Antibody variants against Listeria V-type ATP synthase subunit F

A phenylalanine projects from a helix of V-type ATP synthase subunit F from Listeria, offering an aromatic ring for an antibody to pack against. Around it lie aliphatic side chains, charged groups and accessible backbone. All structures and outcomes below come from a model that predicts structure, so real binding may differ.

Target sequence: MKIVLNKCYGGFELSLVAEFRLCQLKGVNSHDYDFDVYSKEDRADPDLIATIEELGKAANGNYSNLKIVEIPDGSDFIIIDYDGKESVICGTDLGEA

Starting antibody Fv: VH: QVQLVQSGAEVKKPGASVKVSCKASGYSSRPYEMNWMRQAPGQGLEWMGWIFNEEGYPKYADKFQGRVTFTLDTSISTAYMELSRLRSDDTAVYYCARDNPDIPIPAYWGQGTLVTVSS VL: DVVMTQSPLSLPVTLGQPASISCRSSQSLVTTSGVTTLHWYLQKPGQSPQLLIYKASNRYSGVPDRFSGSGSGTDFTLKISRVEAEDVGVYYCMQELGLPYTFGQGTKLEIK

The predicted pose of the binder on its target:
């Protein structure tokens, strides 16, 4: 499964064009949709993945560098945030079921 | 409710450049993509890319990457498409098309601009 | 690239009779949110394309109710219940699932 992480110091943020494209794929008005950076579901959303793949660097908010990271399908995971730069811990490394 | 008015027909020689303008008659502060399409004589429609109004970010179809440039001049509500190194197979009607704000799908089309490339 | 294939390419119809146009995509046009990213346009002679149907089945503002769209996944149909003279032109399906956006080849509707 694919998830999106921010790989620089500055925190996770989508650009305006990325938010617009994501809303197109979801069939919603951009005023009615609010991407939740704290939601595991939103971080793994296939529409978000497609948006990042299409837009590349243009998907980044002003201080973000968003990357797609693959983890095993059905993995439980935790996003670790150090001053906006993110990494993932998943599977056996969590010590959880 | 939005009208798009394009610049007039142009005749160009191979190797030249052309710049087509597309002026919007309605103001919008909402986000939209300004798409550019073309249609060769007797042929179907082909998407060339879009430019996003909020950030001025262009996205080009791979076929045109390196030859086409999209720009916006928001002060006069005008989008531009410039195509360089013209070939005879670039002869086409070029359209701008803008999303409807409530339905983000190309709904407002300019009248088209015929560009003829001949030696 | 998503390939859009229309049939027929030429459609002669008697006034007042029904017409049906098929569009097939090389991959499903449905997003994981359940949105079908398939649209229909009509280009009348000498005119710019005009939006008829969006998201497979929704009529755009001002489009007569004799036009209807259906289908999902990879197979789509545009129907005209009773063809009128003003319906003459070339019909295009378009996908907006992925870049580049792509069109079918067009179906030219003519009155017999």
């Amino acid at each position: 499964m694919k998830i999106v992480l921010n790989k620089c110091y500055g925190g996770f943020e989508l650009s305006l064009v990325a938010e617009f494209r994501l809303c197109q794929l979801k069939g919603v008005n951009s005023h009615d949709y609010d991407f939740d950076v704290y939601s595991k579901e939103d971080r793994a959303d296939p529409d978000l993945i497609a948006t990042i793949e299409e837009l590349g660097k243009a998907a980044n908010g002003n201080y973000s560098n968003l990357k797609i990271v693959e983890i095993p399908d059905g993995s439980d995971f935790i996003i670790i945030d150090y001053d906006g730069k993110e990494s993932v811990i998943c599977g056996t490394d969590l010590g959880e079921a | 409710q939005v009208q798009l008015v394009q610049s007039g027909a142009e005749v160009k020689k191979p190797g030249a450049s052309v710049k087509v303008s597309c002026k919007a008659s309605g103001y919008s502060s909402r986000p939209y993509e300004m798409n550019w399409m073309r249609q060769a004589p007797g042929q179907g429609l082909e998407w060339m890319g879009w430019i996003f109004n909020e950030e001025g970010y262009p996205k080009y179809a791979d076929k045109f990457q390196g030859r086409v440039t999209f720009t916006l001049d928001t002060s006069i509500s005008t989008a531009y498409m410039e195509l360089s190194r013209l070939r005879s197979d670039d002869t086409a009607v070029y359209y701008c098309a803008r999303d409807n704000p409530d339905i983000p799908i190309p709904a407002y089309w300019g009248q088209g601009t015929l560009v003829t490339v001949s030696s | 690239d998503v390939v859009m294939t229309q049939s027929p390419l030429s459609l002669p119809v008697t006034l007042g009779q029904p017409a049906s146009i098929s569009c097939r995509s090389s991959q499903s046009l449905v997003t994981t949110s359940g949105v079908t990213t398939l649209h229909w346009y009509l280009q009348k002679p000498g005119q710019s394309p005009q939006l008829l149907i969006y998201k497979a089945s929704n009529r755009y503002s001002g489009v007569p109710d004799r036009f209807s769209g259906s289908g999902s996944g990879t197979d789509f149909t545009l129907k005209i219940s009773r063809v009128e003279a003003e319906d003459v032109g070339v019909y295009y399906c378009m996908q907006e699932l992925g870049l580049p956006y792509t069109f079918g080849q067009g179906t030219k509707l003519e009155i017999k």

Numbering runs sequentially along each chain rather than by an antibody scheme. At the start, the heavy-chain loops gather around that phenylalanine, target F20, and its helix neighbours L16, V17 and Q24. Light-chain CDR-L1 meets target L25 to G27, P46 and D47, while CDR-L3 reaches target R21 and E54. Each variant is made from, and compared with, the reference: the best design so far.

Variant 1. Heavy-chain E33T is superior by the score and becomes the reference. This CDR-H1 position rests against target F20 both before and after the replacement. Threonine probably suits it because it keeps the contact without holding a negative charge beside a nonpolar ring.

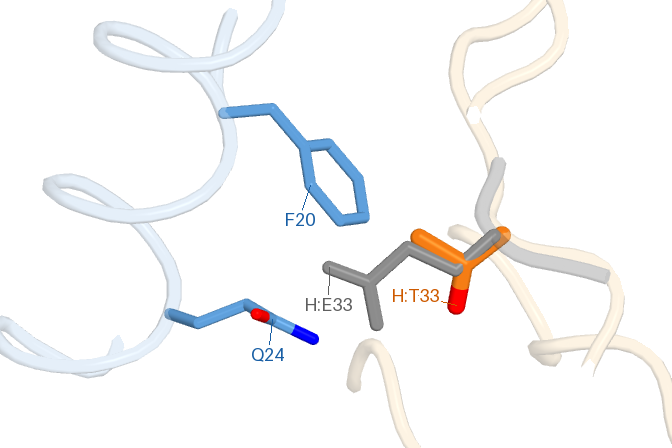
Heavy-chain E33T, with the old side chain in gray, the new one in orange, and target F20 and Q24 in blue. The close-ups each come from a single predicted structure, whose polar contacts are dashed; the text counts only contacts that most of the models share.

Variant 2. Heavy-chain D99W + P104M scores about level with the reference, which stays. In CDR-H3, aspartate 99 only grazes target F20 and Q24, whereas tryptophan packs against F20. Methionine 104 keeps proline's contacts with target F20 and Q24 and adds C23. Other contacts come and go, and heavy-chain T33 leaves target F20, so the bulkier pair may simply redistribute the packing.

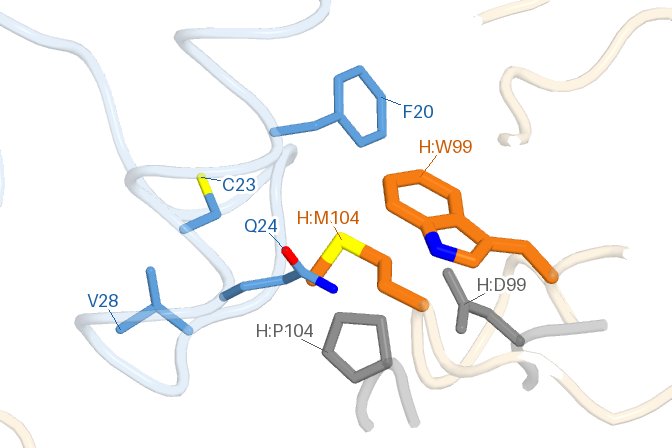
Heavy-chain D99W + P104M with target F20, C23, Q24 and V28.

Variant 3. Heavy-chain F52W is far inferior by the score and is dropped. The original CDR-H2 phenylalanine lies across target L16, V17 and F20, a hydrophobic patch on the helix. The tryptophan variant cannot be placed reliably, so its contacts are unknown. The larger ring may not fit here.

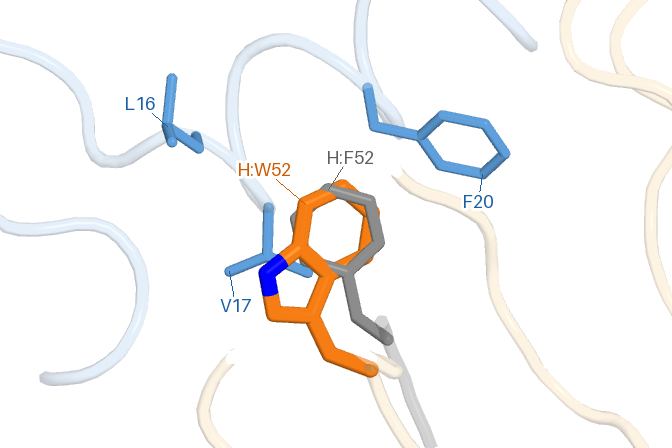
Heavy-chain F52W with target L16, V17 and F20.

Variant 4. Heavy-chain D102E leaves the score essentially unchanged and is not kept. Either acid at this CDR-H3 position only brushes target N29. Lengthening the side chain by a methylene preserves the charge and creates no firm contact, consistent with a peripheral site.

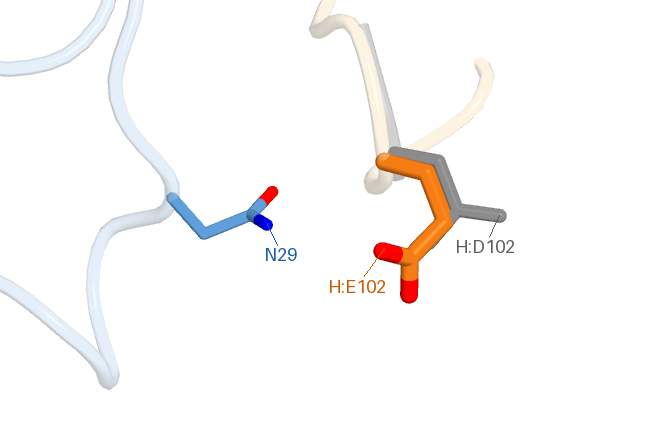
Heavy-chain D102E beside target N29.

Variant 5. Light-chain Y101Q is inferior by the score, so the tyrosine stays. This CDR-L3 residue makes marginal contact with target R21 and Q24, and glutamine finds no stable partner on the target. Light-chain T32 loses its hydrogen bond to target D47 and light-chain S33 its packing on target K26, while light-chain K55 gains target G27. The ring may support neighbouring loops, since its direct contacts explain little.

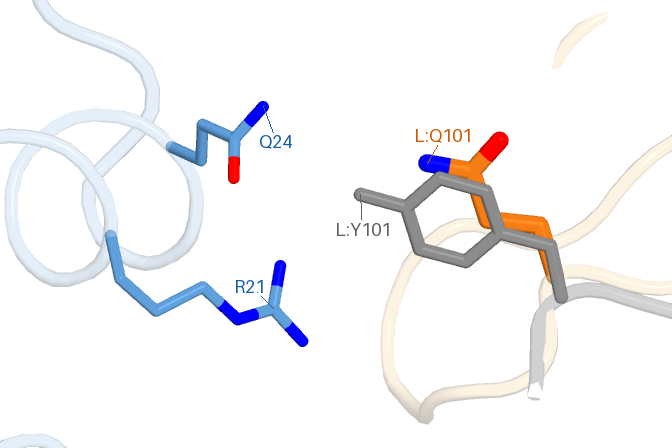
Light-chain Y101Q with target R21 and Q24.

Variant 6. Heavy-chain R30L is on a par with the reference and is not carried forward. The CDR-H1 arginine skims target N29 and H31, and leucine skims only the histidine. Neither engages closely, which may be why removing the charge matters so little.

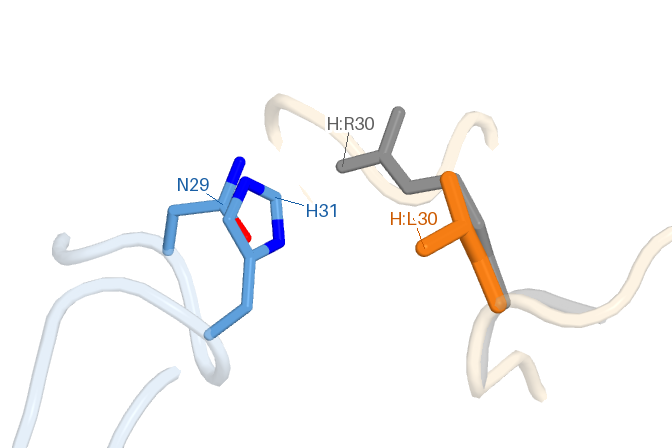
Heavy-chain R30L near target N29 and H31.

Variant 7. Light-chain T31L proves far inferior by the score and is discarded. In CDR-L1, threonine both packs against target L25 and hydrogen bonds to its backbone. Leucine, lacking a hydroxyl, keeps only the packing. Light-chain T32 also loses its bond to target D47, and light-chain S33 loses its bond and packing with target K26. The small polar side chain appears to anchor this loop at the end of the target helix.

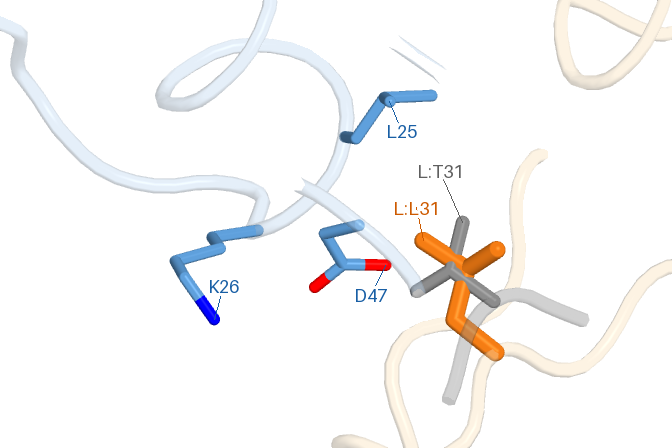
Light-chain T31L with target L25, K26 and D47.

Variant 8. Heavy-chain P104Q + light-chain L97K is superior by the score, and both replacements enter the reference. Glutamine preserves proline's packing on target F20 and Q24 and the bond from its own backbone to Q24, and its amide adds a hydrogen bond to the backbone of target V28. Light-chain position 97 bonds to target R21 through its main chain as either residue. Light-chain T32 gains a backbone bond to target D47. The new glutamine bond is a plausible contributor, but neither replacement is tested alone.

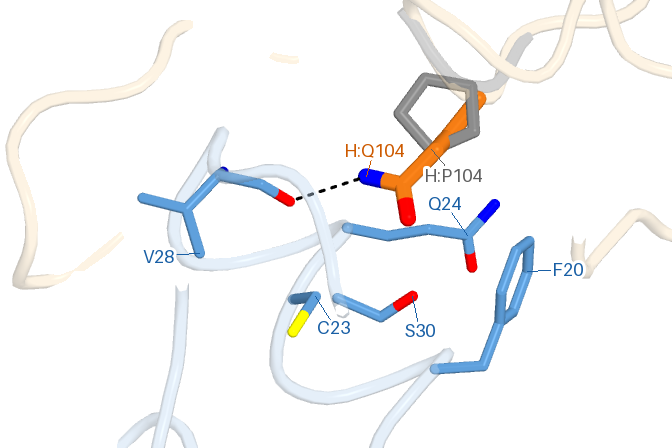
Heavy-chain P104Q with target F20, C23, Q24, V28 and S30.

Variant 9. With heavy-chain R30N + E55F, the design is inferior by the score and the reference stands. Asparagine gains a hydrogen bond to target H31. In CDR-H2, glutamate 55 packs against target L16 and V17 and bonds to their backbone, whereas phenylalanine only packs on L16. A carboxylate suits the free backbone NH groups at the start of a helix, so its loss is a likely cost, though the pairing leaves this open.

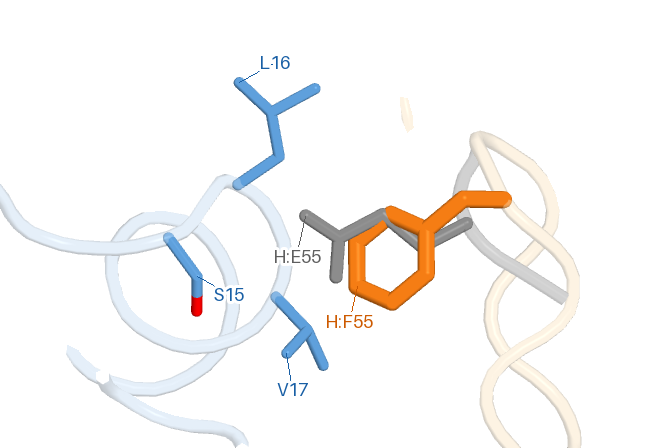
Heavy-chain E55F with target S15, L16 and V17.

Variant 10. Light-chain T37L makes no appreciable difference to the score and is left out. The CDR-L1 threonine has no persistent target contact, while leucine reaches target L25. Meanwhile light-chain T32 loses a hydrogen bond to target D45. The added hydrophobic contact brings no net benefit.

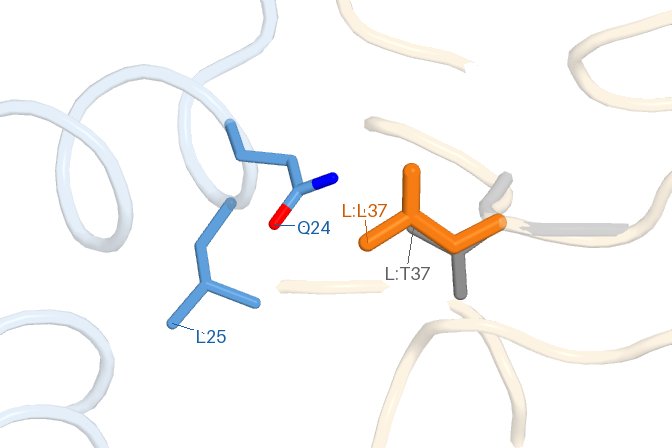
Light-chain T37L beside target Q24 and L25.

Variant 11. Light-chain S33M + V35W is inferior by the score, and neither replacement is kept. Methionine gives up serine's hydrogen bonds to target K26 and D47, and just packs against K26 and V28. Position 35 moves from target K26 to G27. New contacts form, including some with target N29, but heavy-chain Q104 loses its hold on target Q24 and V28. Bulk in CDR-L1 may both remove polar pairing and disturb CDR-H3.

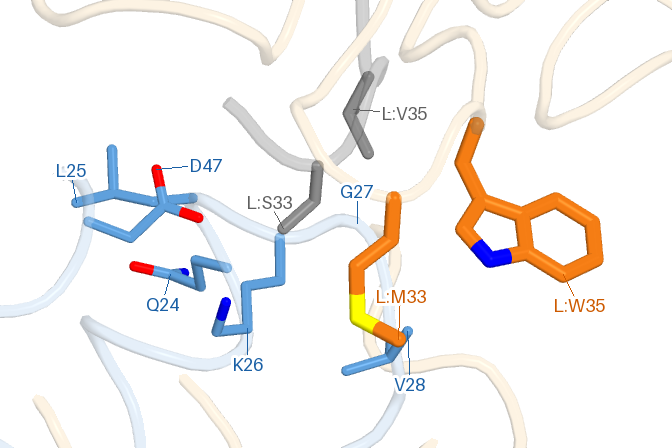
Light-chain S33M + V35W with target Q24 to V28 and D47.

Variant 12. Heavy-chain F52L + Q104L comes out inferior by the score and is set aside. Leucine 52 still meets target L16, V17 and F20, but heavy-chain P31 loses target F20 and heavy-chain E55 loses target L16. Leucine 104 adds target C23 yet has no amide to bond with the V28 backbone. Either replacement could be responsible, through altered seating of the loops or the missing polar group.

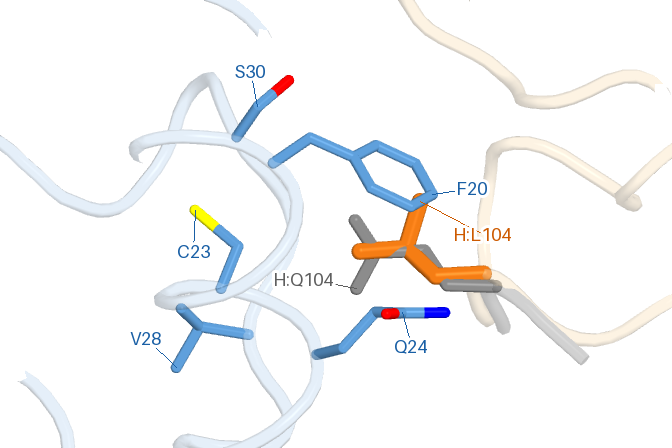
Heavy-chain Q104L with target F20, C23, Q24, V28 and S30.

Variant 13. Heavy-chain Y32N + T33S is inferior by the score, leaving the reference as it is. Position 32 hardly reaches target F20 as either residue. Serine 33, without threonine's methyl group, only grazes that ring, and heavy-chain P31 loses it too. Heavy-chain Q104 trades its bond to the backbone of target V28 for one to that of F20. Thinner CDR-H1 packing may explain the result, although the two replacements cannot be separated.

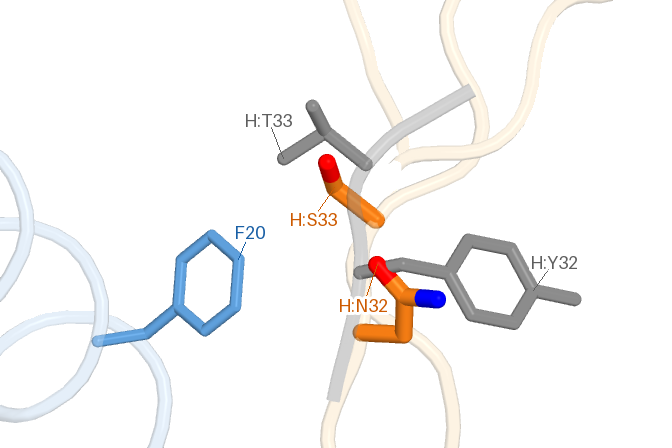
Heavy-chain Y32N + T33S beside target F20.

Variant 14. Heavy-chain F52M + light-chain T32K is inferior by a wide margin on the score and is dropped. Methionine holds target L16 and V17 but misses F20, as does heavy-chain P31, and heavy-chain E55 and Y57 lose interactions with target V17. Lysine keeps threonine's packing on target P46 but none of its hydrogen bonds to D45 and D47, including the one made through its backbone. Both chains lose contacts, so the cost cannot be assigned to either.

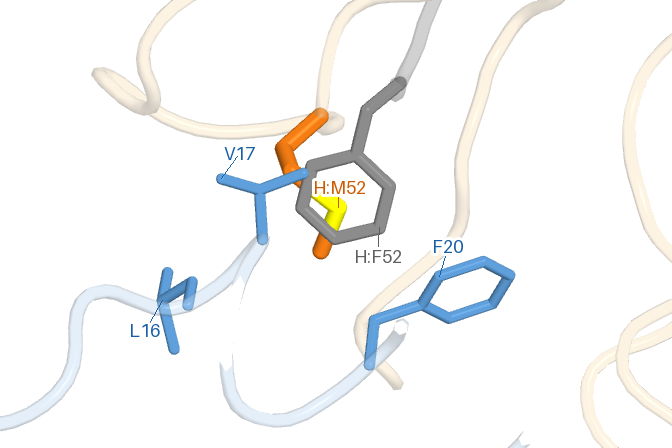
Heavy-chain F52M with target L16, V17 and F20.

Variant 15. Light-chain T32A is superior by the score and joins the reference. Alanine gives up the side-chain hydrogen bonds to target D45 and D47, yet retains the packing on P46 and its backbone bond to D47. Light-chain S33 gains its own backbone bond to target D47. A smaller residue may let the main chain settle against this acid. The hydroxyl is evidently dispensable, so the loss of its bonds is a weak explanation for earlier outcomes.

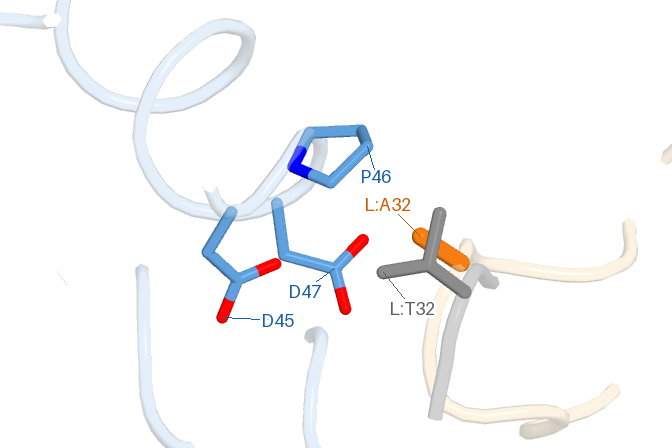
Light-chain T32A with target D45, P46 and D47.

Variant 16. Heavy-chain T33I + Q104R is inferior by the score and is not adopted. Isoleucine packs on target F20 as threonine does. Arginine keeps the contacts with target F20 and Q24, adds C23 and bonds to S30, but loses the bond to the V28 backbone. Heavy-chain D99 gains a bond to target Q24, while heavy-chain E55 stops packing on target V17. These exchanges do not clearly explain the result, though added bulk or charge may play a part.

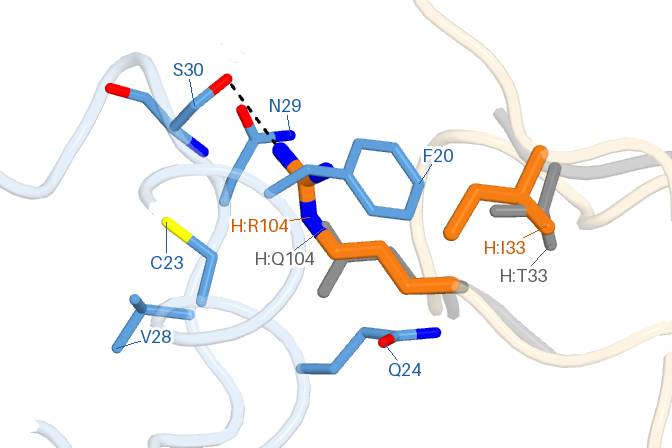
Heavy-chain T33I + Q104R with target F20, C23, Q24 and V28 to S30.

The best design overall is variant 15, which carries heavy-chain E33T + P104Q and light-chain T32A + L97K. It is far superior to the start by the score, and its interface is predicted with confidence.

Final antibody Fv: VH: QVQLVQSGAEVKKPGASVKVSCKASGYSSRPYTMNWMRQAPGQGLEWMGWIFNEEGYPKYADKFQGRVTFTLDTSISTAYMELSRLRSDDTAVYYCARDNPDIQIPAYWGQGTLVTVSS VL: DVVMTQSPLSLPVTLGQPASISCRSSQSLVTASGVTTLHWYLQKPGQSPQLLIYKASNRYSGVPDRFSGSGSGTDFTLKISRVEAEDVGVYYCMQEKGLPYTFGQGTKLEIK

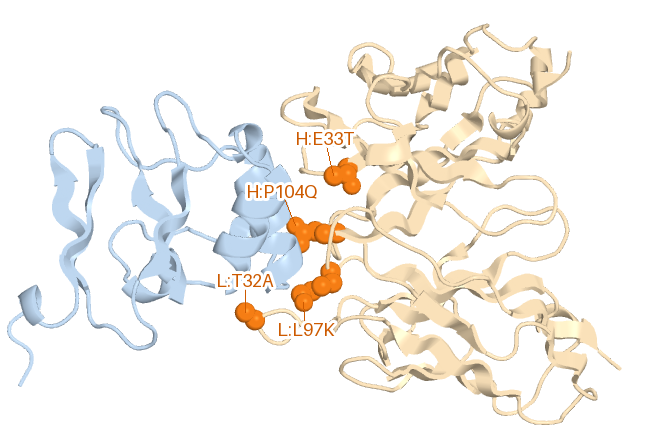
The whole final complex, with the target in pale blue, the antibody in pale orange and side chains that differ from the start as orange spheres.

The predictions favor a closely fitted, uncharged surface around target F20. Heavy-chain P31, T33, F52 and Q104 supply it, with heavy-chain W50 and Y57 covering target V17. Phenylalanine is preferred at heavy-chain 52: tryptophan is far inferior, and leucine and methionine appear only in inferior pairs. Threonine is preferred to glutamate at heavy-chain 33. At heavy-chain 104, glutamine combines packing with a bond to the target V28 backbone, though all the evidence there comes from paired replacements.

Around this patch, the predictions favor hydrogen bonds involving backbone. Heavy-chain E55 offers an acid to the target backbone at L16 and V17, and light-chain T31 offers a small hydroxyl-bearing side chain to that at L25. The main chain of light-chain E96 and K97 meets target R21. Near target K26, P46 and D47, small residues fare best, with alanine at light-chain 32 and serine at light-chain 33.

The changes to avoid are bulky replacements across light-chain 31 to 35, loss of the ring at light-chain Y101, and trading these polar anchors for hydrophobic contact. The replacements tested alone at heavy-chain 30 and 102 and light-chain 37 are tolerated, but bring no clear gain in predicted binding.